# Reshaping a nanobody interface against a Thermococci 4Fe-4S ferredoxin-type protein

The starting design is a 115-residue nanobody, modelled against a 4Fe-4S ferredoxin-type domain-containing protein from Thermococci, which it grips mainly through CDR2 and CDR3.

Target: MLKESLCIGCGICAKACPFNAISIFEEEVRKIVFEPAKCGECEYECNDACPTHAIDGKPDDATLLFEYAHCARCGKKLKHVLKEAEYLSKKLESMGEDSQIAYLCDECKRKKIFDVATKYEGYLG

Starting binder: QLQLVESGGGLVQAGGSMRLSCAASRNVIPFEKGWHRQAPGKQRELVAKIFFRKTTYADSVKGRFTISRDNTKNTVYLQMNSLKVEDTAVYYCAADGPFFPEEYWGQGTQVTVSS

Here is the predicted structure of the unmutated complex.
């Protein structure tokens, strides 16, 4: 069974599957294709890999589409889909980390670190 | 938080064998787990990693080292056979989640191979 509402579009299940029964396509949107007809005898690696427990046993035959996130600072399309960025943001908050970086491209992350360092240096000077 | 604790290091003669263990403080089944090493004056390098059924080894250790795990004990192992003096290093256990910043490292265990 595939609980589509719990799926965040991360594709870890595809990486874990020993039979390639789950495929990822990076197009205008991220497409994740579940093909249970390709399942063989496995240890349900896809179930164990799913961070939100969206898969219980064999997944249903399905094609899921996910919109990419965009950098909150410069608008650049991110490698993460929006649901994935939201999950990462919550994870960072629970760890006491800066959750805003879940919505930034690599360049804007570096600019944020530089801006903090420059501000702090100004206080010392 | 996830803590990783290495054990099993020490002194061994060349040609000998040694098994390293890495105990995780909680379930790490969906993490990519592995061993890295750092010899004196060198950069840290990947030795082996495991993700479910998939394993990867550095060319320098293929056929001599085997990574494995026991999910019921939250433990990762590195079996090292046919040890060479150049295998001397501090060995670090690592566990890497699919999302930054879920990257965790142990404190390291010294392996010394004497000729």
């Amino acid at each position: 069974m595939l609980k589509e509402s719990l799926c965040i579009g991360c594709g870890i299940c595809a990486k874990a599957c020993p039979f390639n029964a789950i495929s990822i396509f990076e197009e205008e949107v991220r497409k994740i294709v579940f093909e249970p007809a390709k399942c063989g005898e496995c240890e349900y690696e896809c179930n164990d890999a799913c961070p939100t427990h969206a898969i219980d046993g064999k997944p249903d035959d399905a094609t899921l589409l996910f919109e990419y996130a965009h950098c909150a600072r410069c608008g650049k399309k991110l490698k993460h889909v929006l649901k994935e960025a939201e999950y990462l943001s919550k994870k960072l908050e629970s760890m006491g980390e800066d959750s805003q970086i879940a919505y930034l491209c690599d360049e804007c992350k570096r600019k944020k670190i530089f801006d903090v360092a420059t501000k702090y240096e100004g206080y010392l000077g | 938080q996830l803590q990783l604790v290495e054990s099993g290091g020490g002194l061994v003669q060349a040609g000998g064998s040694m098994r390293l263990s890495c105990a995780a403080s909680r379930n790490v089944i969906p993490f990519e787990k592995g061993w890295h090493r750092q010899a004196p004056g060198k950069q840290r390098e990947l030795v082996a990693k495991i993700f479910f059924r998939k394993t990867t080894y550095a060319d320098s250790v293929k056929g001599r080292f085997t990574i494995s795990r026991d999910n019921t004990k939250n433990t990762v192992y590195l079996q090292m056979n046919s040890l060479k003096v150049e295998d001397t290093a501090v060995y670090y256990c690592a566990a890497d989640g699919p999302f930054f910043p879920e990257e965790y490292w142990g404190q390291g265990t010294q392996v010394t191979v004497s000729s």

Numbering is sequential along each chain, not by an antibody scheme. In CDR2, F51 and F52 flank target A16, while R53 pairs with target E45. In CDR3, F99 lies against target I12 and Y87, and E102 pairs with target K91. From CDR1, I29 leans on target D48. All structures and binding effects here are computed, not measured.

## Candidate 1: I29L+F99M

Binder I29 touches target D48, and F99 covers target I8, C10, I12, E84 and Y87. With both replacements, the binder is predicted to hold about as strongly. The new side chains keep the same partners, suggesting some tolerance for different hydrophobic shapes. The start remains the incumbent, the best design so far.

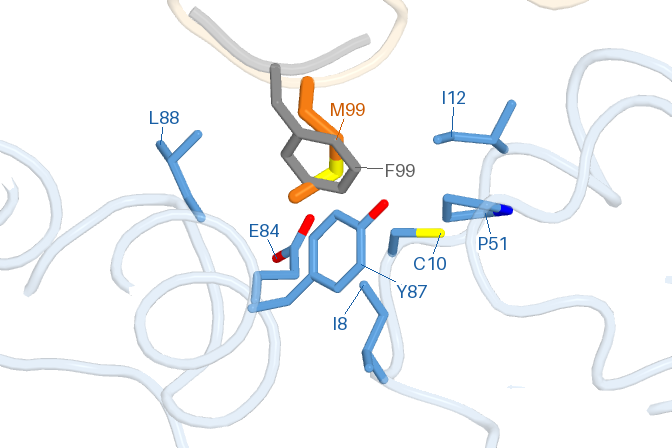
F99M near target I12 and Y87, with the old side chain gray, the new one orange and target residues blue. Here and below, any dashes link polar atoms that lie close in one sampled model; a bond that most other predictions lack is treated as absent in the text.

## Candidate 2: R53F

Binder R53 rests on target P18 and forms a salt bridge with E45. With phenylalanine there, modelled binding drops sharply. No reliable pose emerges, but losing the charge pair is a plausible cause.

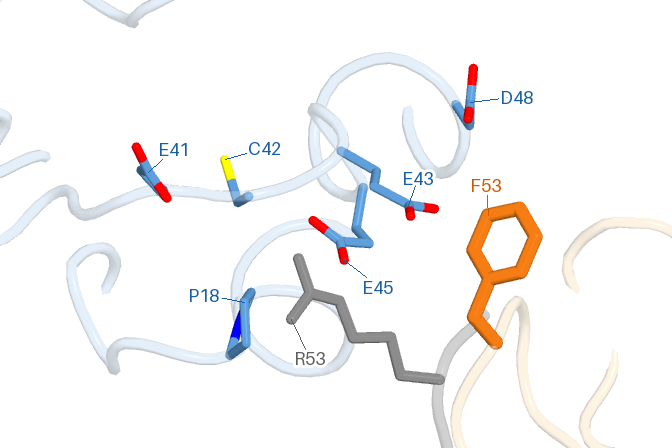
R53F near target P18, E43 and E45.

## Candidate 3: K54F+P98N

Binder K54 hydrogen-bonds to the backbone of target K15, and P98 touches target I12. Here the pair raises predicted binding and becomes the incumbent. F54 lies across target A16, C17 and P18, while N98 keeps the I12 contact and hydrogen-bonds to target K15. Nonpolar burial, the new hydrogen bond or both could be responsible.

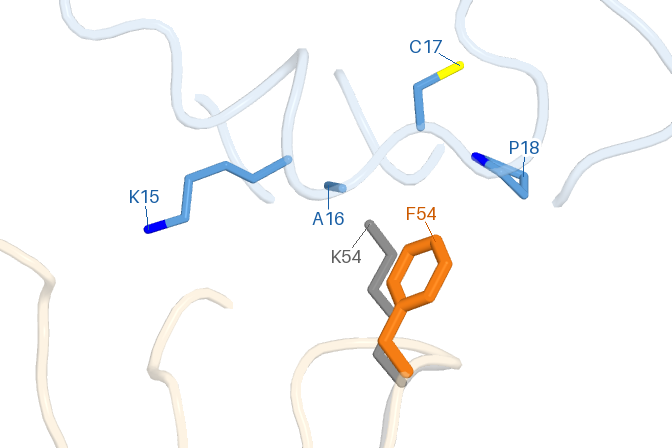
K54F beside target K15, A16, C17 and P18.

## Candidate 4: R53K

Binder R53 still meets target P18 and E45. The lysine complex is likely about as tight as the incumbent's, so arginine stays. K53 keeps the salt bridge and touches target E43, and binder F100 reaches target L92. Set beside R53F, this suggests that positive charge matters more than exact shape.

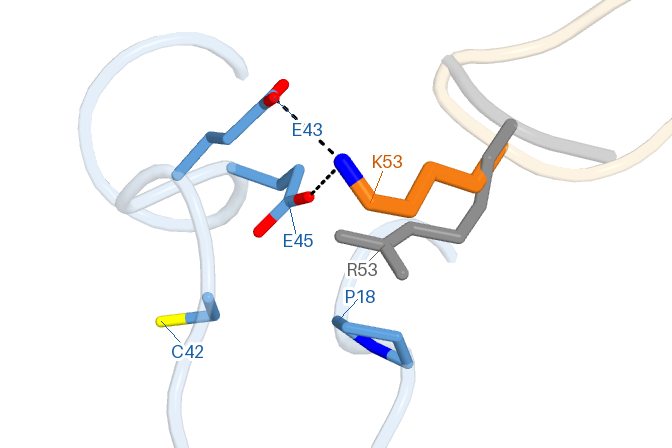
R53K near target P18, E43 and E45.

## Candidate 5: I29K

Binder I29 puts a hydrocarbon against acidic target D48. Of the incumbent and the I29K variant, the better predicted binder is the variant, which takes over. K29 preserves the packing and adds a salt bridge to D48, probably because lysine offers both a long aliphatic stem and a complementary charge.

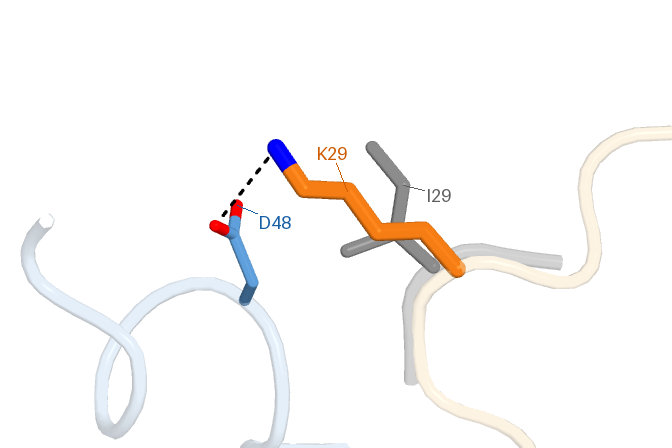
I29K beside target D48.

## Candidate 6: F54R+P101L

Binder F54 covers target A16, C17 and P18, while P101 has no stable partner. Given these replacements, the binder is expected to hold less strongly.

The pose shifts, and R54 hydrogen-bonds to target N20 and the backbone of K15 and C17. Binder L101 meets target I101, and F100 gains target H80 and E84. The polar bonds may not repay the lost ring packing, though this pair cannot isolate that.

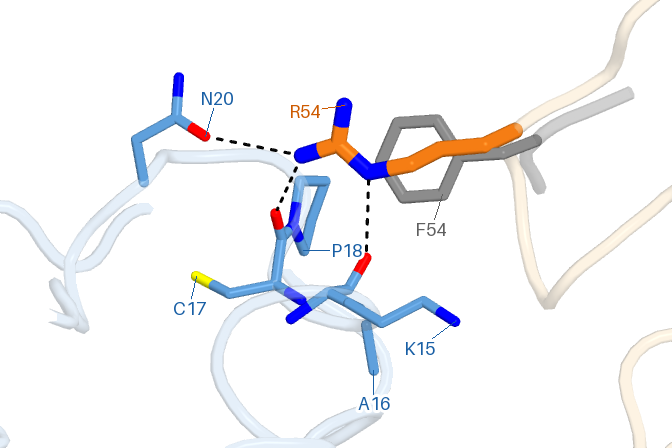
F54R near target K15, C17, P18 and N20.

## Candidate 7: P101L

Binder P101, without a lasting target contact, is now replaced alone. With leucine, modelled binding holds roughly steady and the incumbent stays. L101 reaches target L88 and I101 for no clear gain. This points to F54R as the likelier liability in the previous candidate.

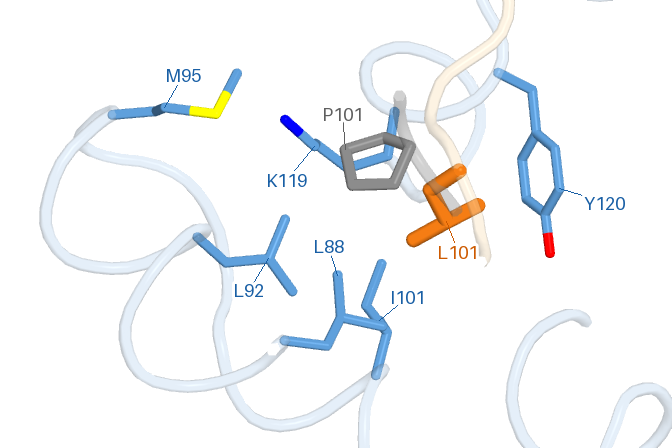
P101L near target L88, L92 and I101.

## Candidate 8: F31Y+P101L

Neither F31 nor P101 of the binder consistently touches the target. Here the replacements keep predicted binding about level and are not retained.

Y31 finds no steady partner, and L101 only grazes target K91. In a shifted pose, binder F99 trades target I8 and C10 for H80, A85 and A102, while N98 loses its hydrogen bond. Gains and losses may cancel.

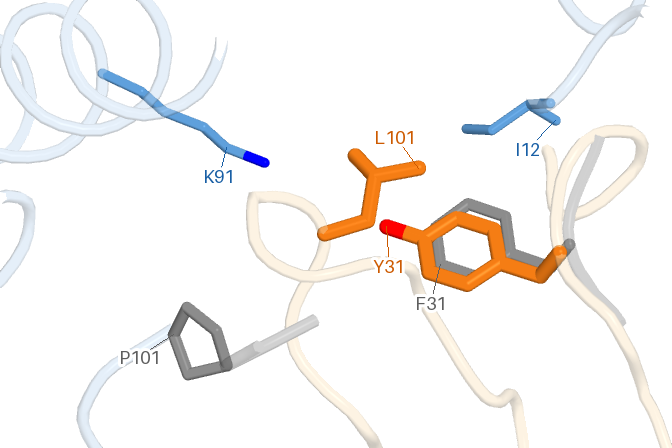
P101L and F31Y with target I12 and K91, the old binder superimposed on the new pose.

## Candidate 9: P30H+F54R

Binder P30 brushes target D48 and A49, and F54 sits on target A16 through P18. The resulting complex is likely no tighter or looser than the incumbent's, so neither replacement stays.

H30 packs against target D48 and hydrogen-bonds to it, while R54 bonds to target N20 and the A14 and C17 backbone. The pose moves: binder F51 gains target I12 and A49, F100 gains target H80, and K29 loses its packing on D48. The histidine may offset a cost from arginine.

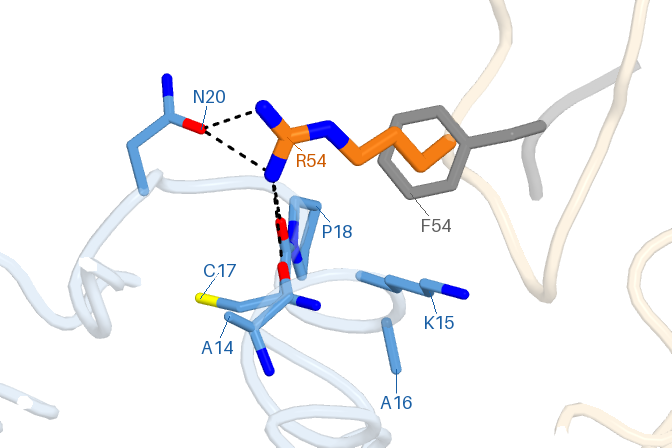
F54R near target A14, C17 and N20.

## Candidate 10: T56G+F99L

Binder T56 has no regular partner, whereas F99 touches target I8, C10, I12, E84, Y87 and L88. Between incumbent and variant, the prediction favors neither, and the incumbent stays. G56 remains unengaged, and L99 sits against target C10, I12, P51 and Y87. An aromatic ring seems dispensable here.

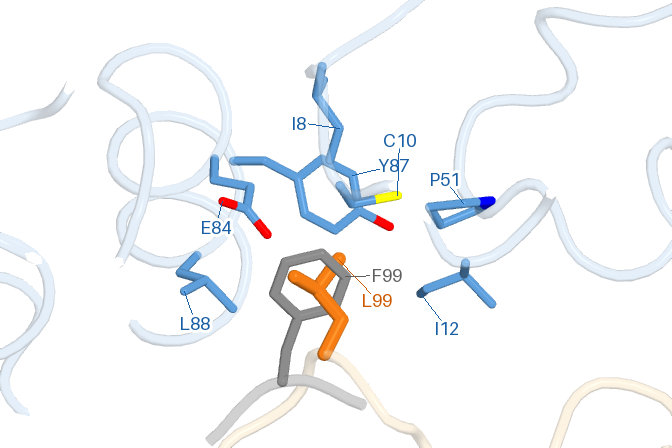
F99L among target C10, I12, P51 and Y87.

## Candidate 11: F52N

Binder F52 nestles among target A16, E45, D48 and A49. If it becomes asparagine, binding is predicted to be far weaker. There is no dependable pose to inspect, but a small amide probably cannot replace a ring covering alanines and the stems of acidic side chains.

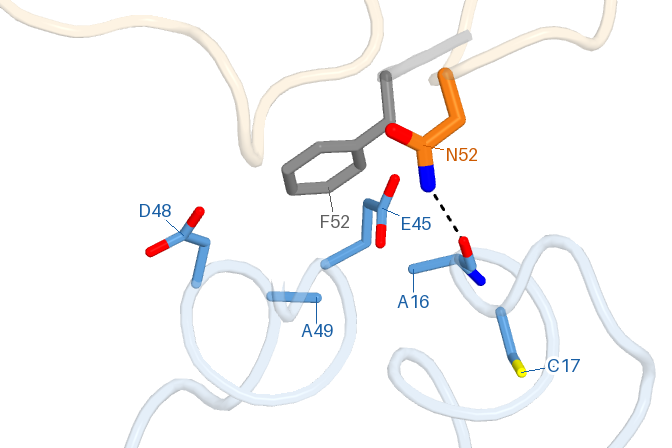
F52N near target A16, E45, D48 and A49.

## Candidate 12: E32W

Binder E32 makes only glancing contact with target K15. With tryptophan, computed binding falls. W32 finds no stable partner and N98 loses its hydrogen bond to K15, although binder P101 gains target M95. The acid may help attract or position that lysine.

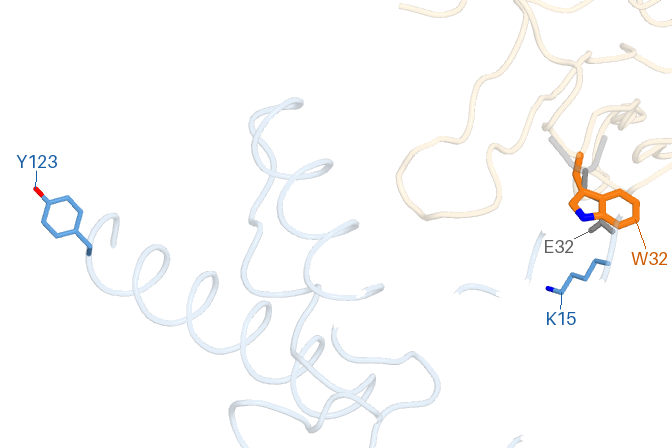
E32W with target K15 and Y123.

## Candidate 13: F99L+P101L

Binder F99 occupies the patch around target I12 and Y87, while P101 remains unengaged. Here the two leucines raise predicted binding, giving a new incumbent.

L99 touches target C10, I12, P51, E84 and Y87, and L101 meets target I101. Between them, binder F100 gains target H80, A85 and A102. P101L alone and F99L with T56G are both about neutral, so the leucines may cooperate in seating F100.

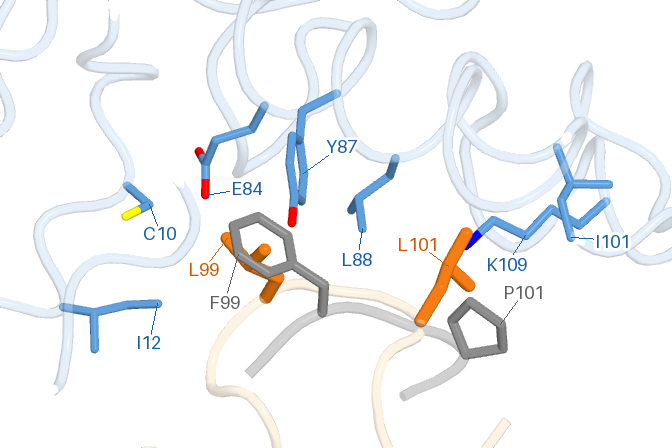
F99L and P101L near target I12, Y87, L88 and I101.

## Candidate 14: F54R

Binder F54 still covers target A16, C17 and P18. With arginine alone, the complex is likely far looser than the incumbent's. R54 hydrogen-bonds to target N20 and the K15 and C17 backbone, and binder F100 loses target A85. Arginine must shed water to form those bonds, which may make them a poor exchange for nonpolar packing.

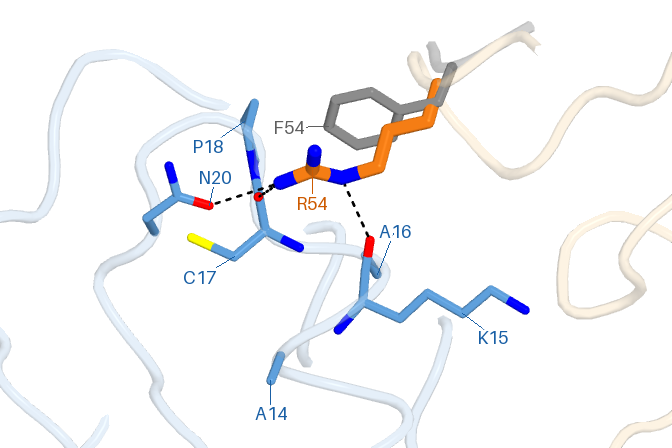
F54R beside target K15, C17, P18 and N20.

## Candidate 15: L101V+E102G

Binder L101 touches target I101, and E102 pairs with target K91. Of the two designs, the incumbent is the better predicted binder.

V101 merely skims target L88, and G102 offers no salt bridge. Binder F100 loses target H80 and A85, and N98 loses its hydrogen bond. Shorter reach, lost charge and a floppier loop could each contribute.

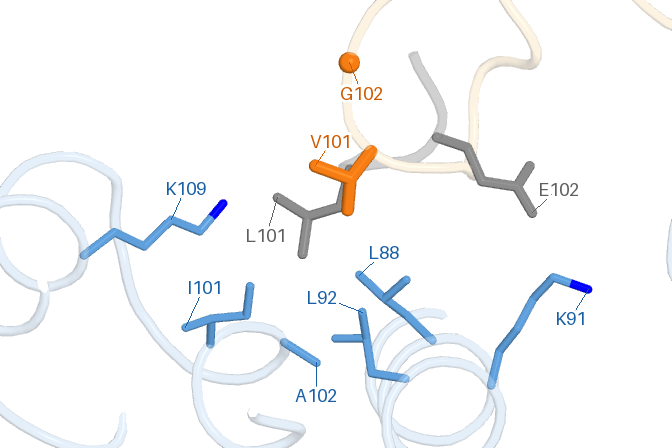
L101V and E102G near target L88, K91 and I101.

## Candidate 16: F52R

Binder F52 contacts target A16 and A49 as well as acidic E45 and D48. If arginine goes in, the binder is expected to hold far less strongly. No convincing pose results. Together with F52N, this suggests that the site needs nonpolar bulk despite the nearby acids.

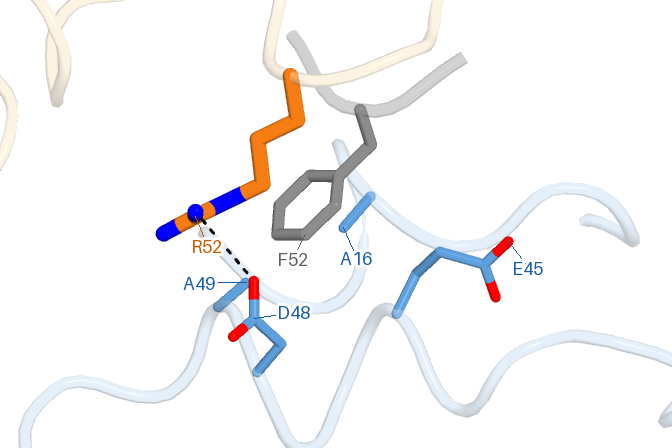
F52R among target A16, E45, D48 and A49.

## Candidate 17: N98Y+F100M

Binder N98 touches target I12 and hydrogen-bonds to K15, while F100 spans target H80, E84, A85, L88 and A102. With both replaced, modelled binding is about unchanged, and the incumbent stays.

Y98 lies against target I12 and K15, M100 keeps target H80 and L88, and binder L101 moves from target I101 to L92. Tyrosine's packing may compensate for methionine's smaller footprint.

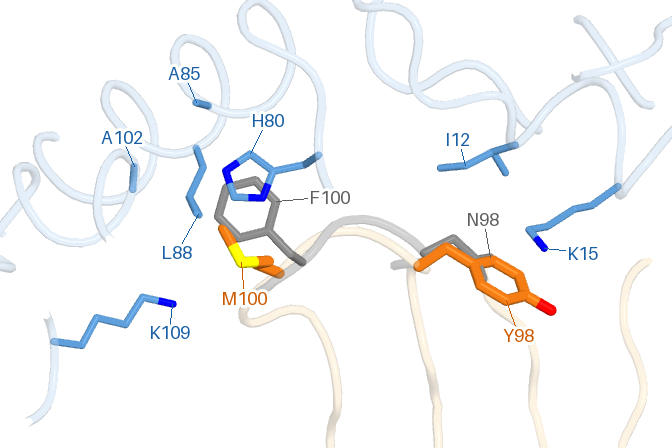
N98Y and F100M near target I12, K15, H80 and L88.

## Candidate 18: F54M+L99P

Binder F54 covers target A16 through P18, and L99 fills the patch around target I12 and Y87. Here the pair greatly lowers predicted binding.

M54 scarcely reaches target K15, and P99 keeps only target C10. Binder F100 loses target A85 and A102, and N98 loses its hydrogen bond. Proline may distort CDR3, but both sites lose packing, so neither replacement can take all the blame.

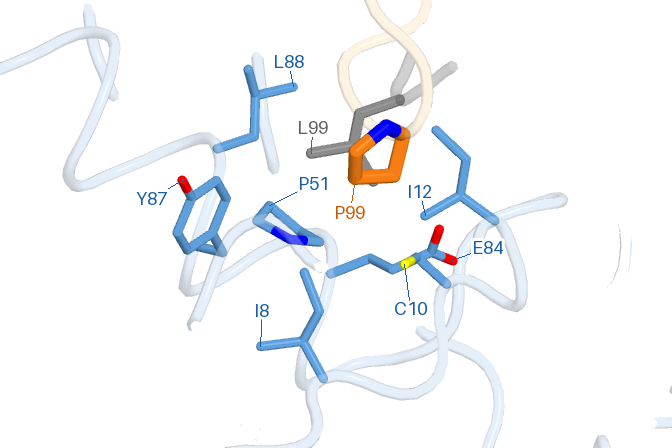
L99P near target C10, I12, P51 and Y87.

## What this target wants from a binder

The best design is candidate 13, carrying I29K+K54F+P98N+F99L+P101L. It is predicted to bind far better than the start, with moderate confidence in the modelled interface.

Final binder: QLQLVESGGGLVQAGGSMRLSCAASRNVKPFEKGWHRQAPGKQRELVAKIFFRFTTYADSVKGRFTISRDNTKNTVYLQMNSLKVEDTAVYYCAADGNLFLEEYWGQGTQVTVSS

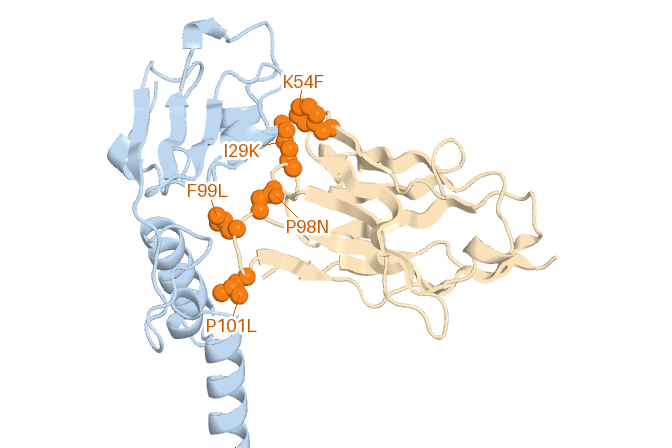
The final complex, with the target pale blue, the binder pale orange and side chains that differ from the start as orange spheres.

The predictions favor an aromatic CDR2 around target A16, with phenylalanine at binder positions 52 and 54. Neighboring F51 also packs there, though no candidate tests it. Around this core they favor complementary charges: lysine at 29 for target D48, arginine or lysine at 53 for target E45, and glutamate at 32, which forms a salt bridge with target K15 in the final model. Binder E102 pairs with target K91, but its contribution is never isolated. Binder R26 also lies near that lysine, a possible repulsion left untested.

In CDR3, the predictions favor hydrophobic side chains from 99 to 101, with leucines flanking F100, and a residue at 98 that reaches target I12 and K15. They disfavor asparagine or arginine at 52, losing the charge at 53, tryptophan at 32, and the pairs F54M+L99P and L101V+E102G. Arginine at 54 breaks even at best despite its hydrogen bonds, so weigh any new contact against the packing it displaces.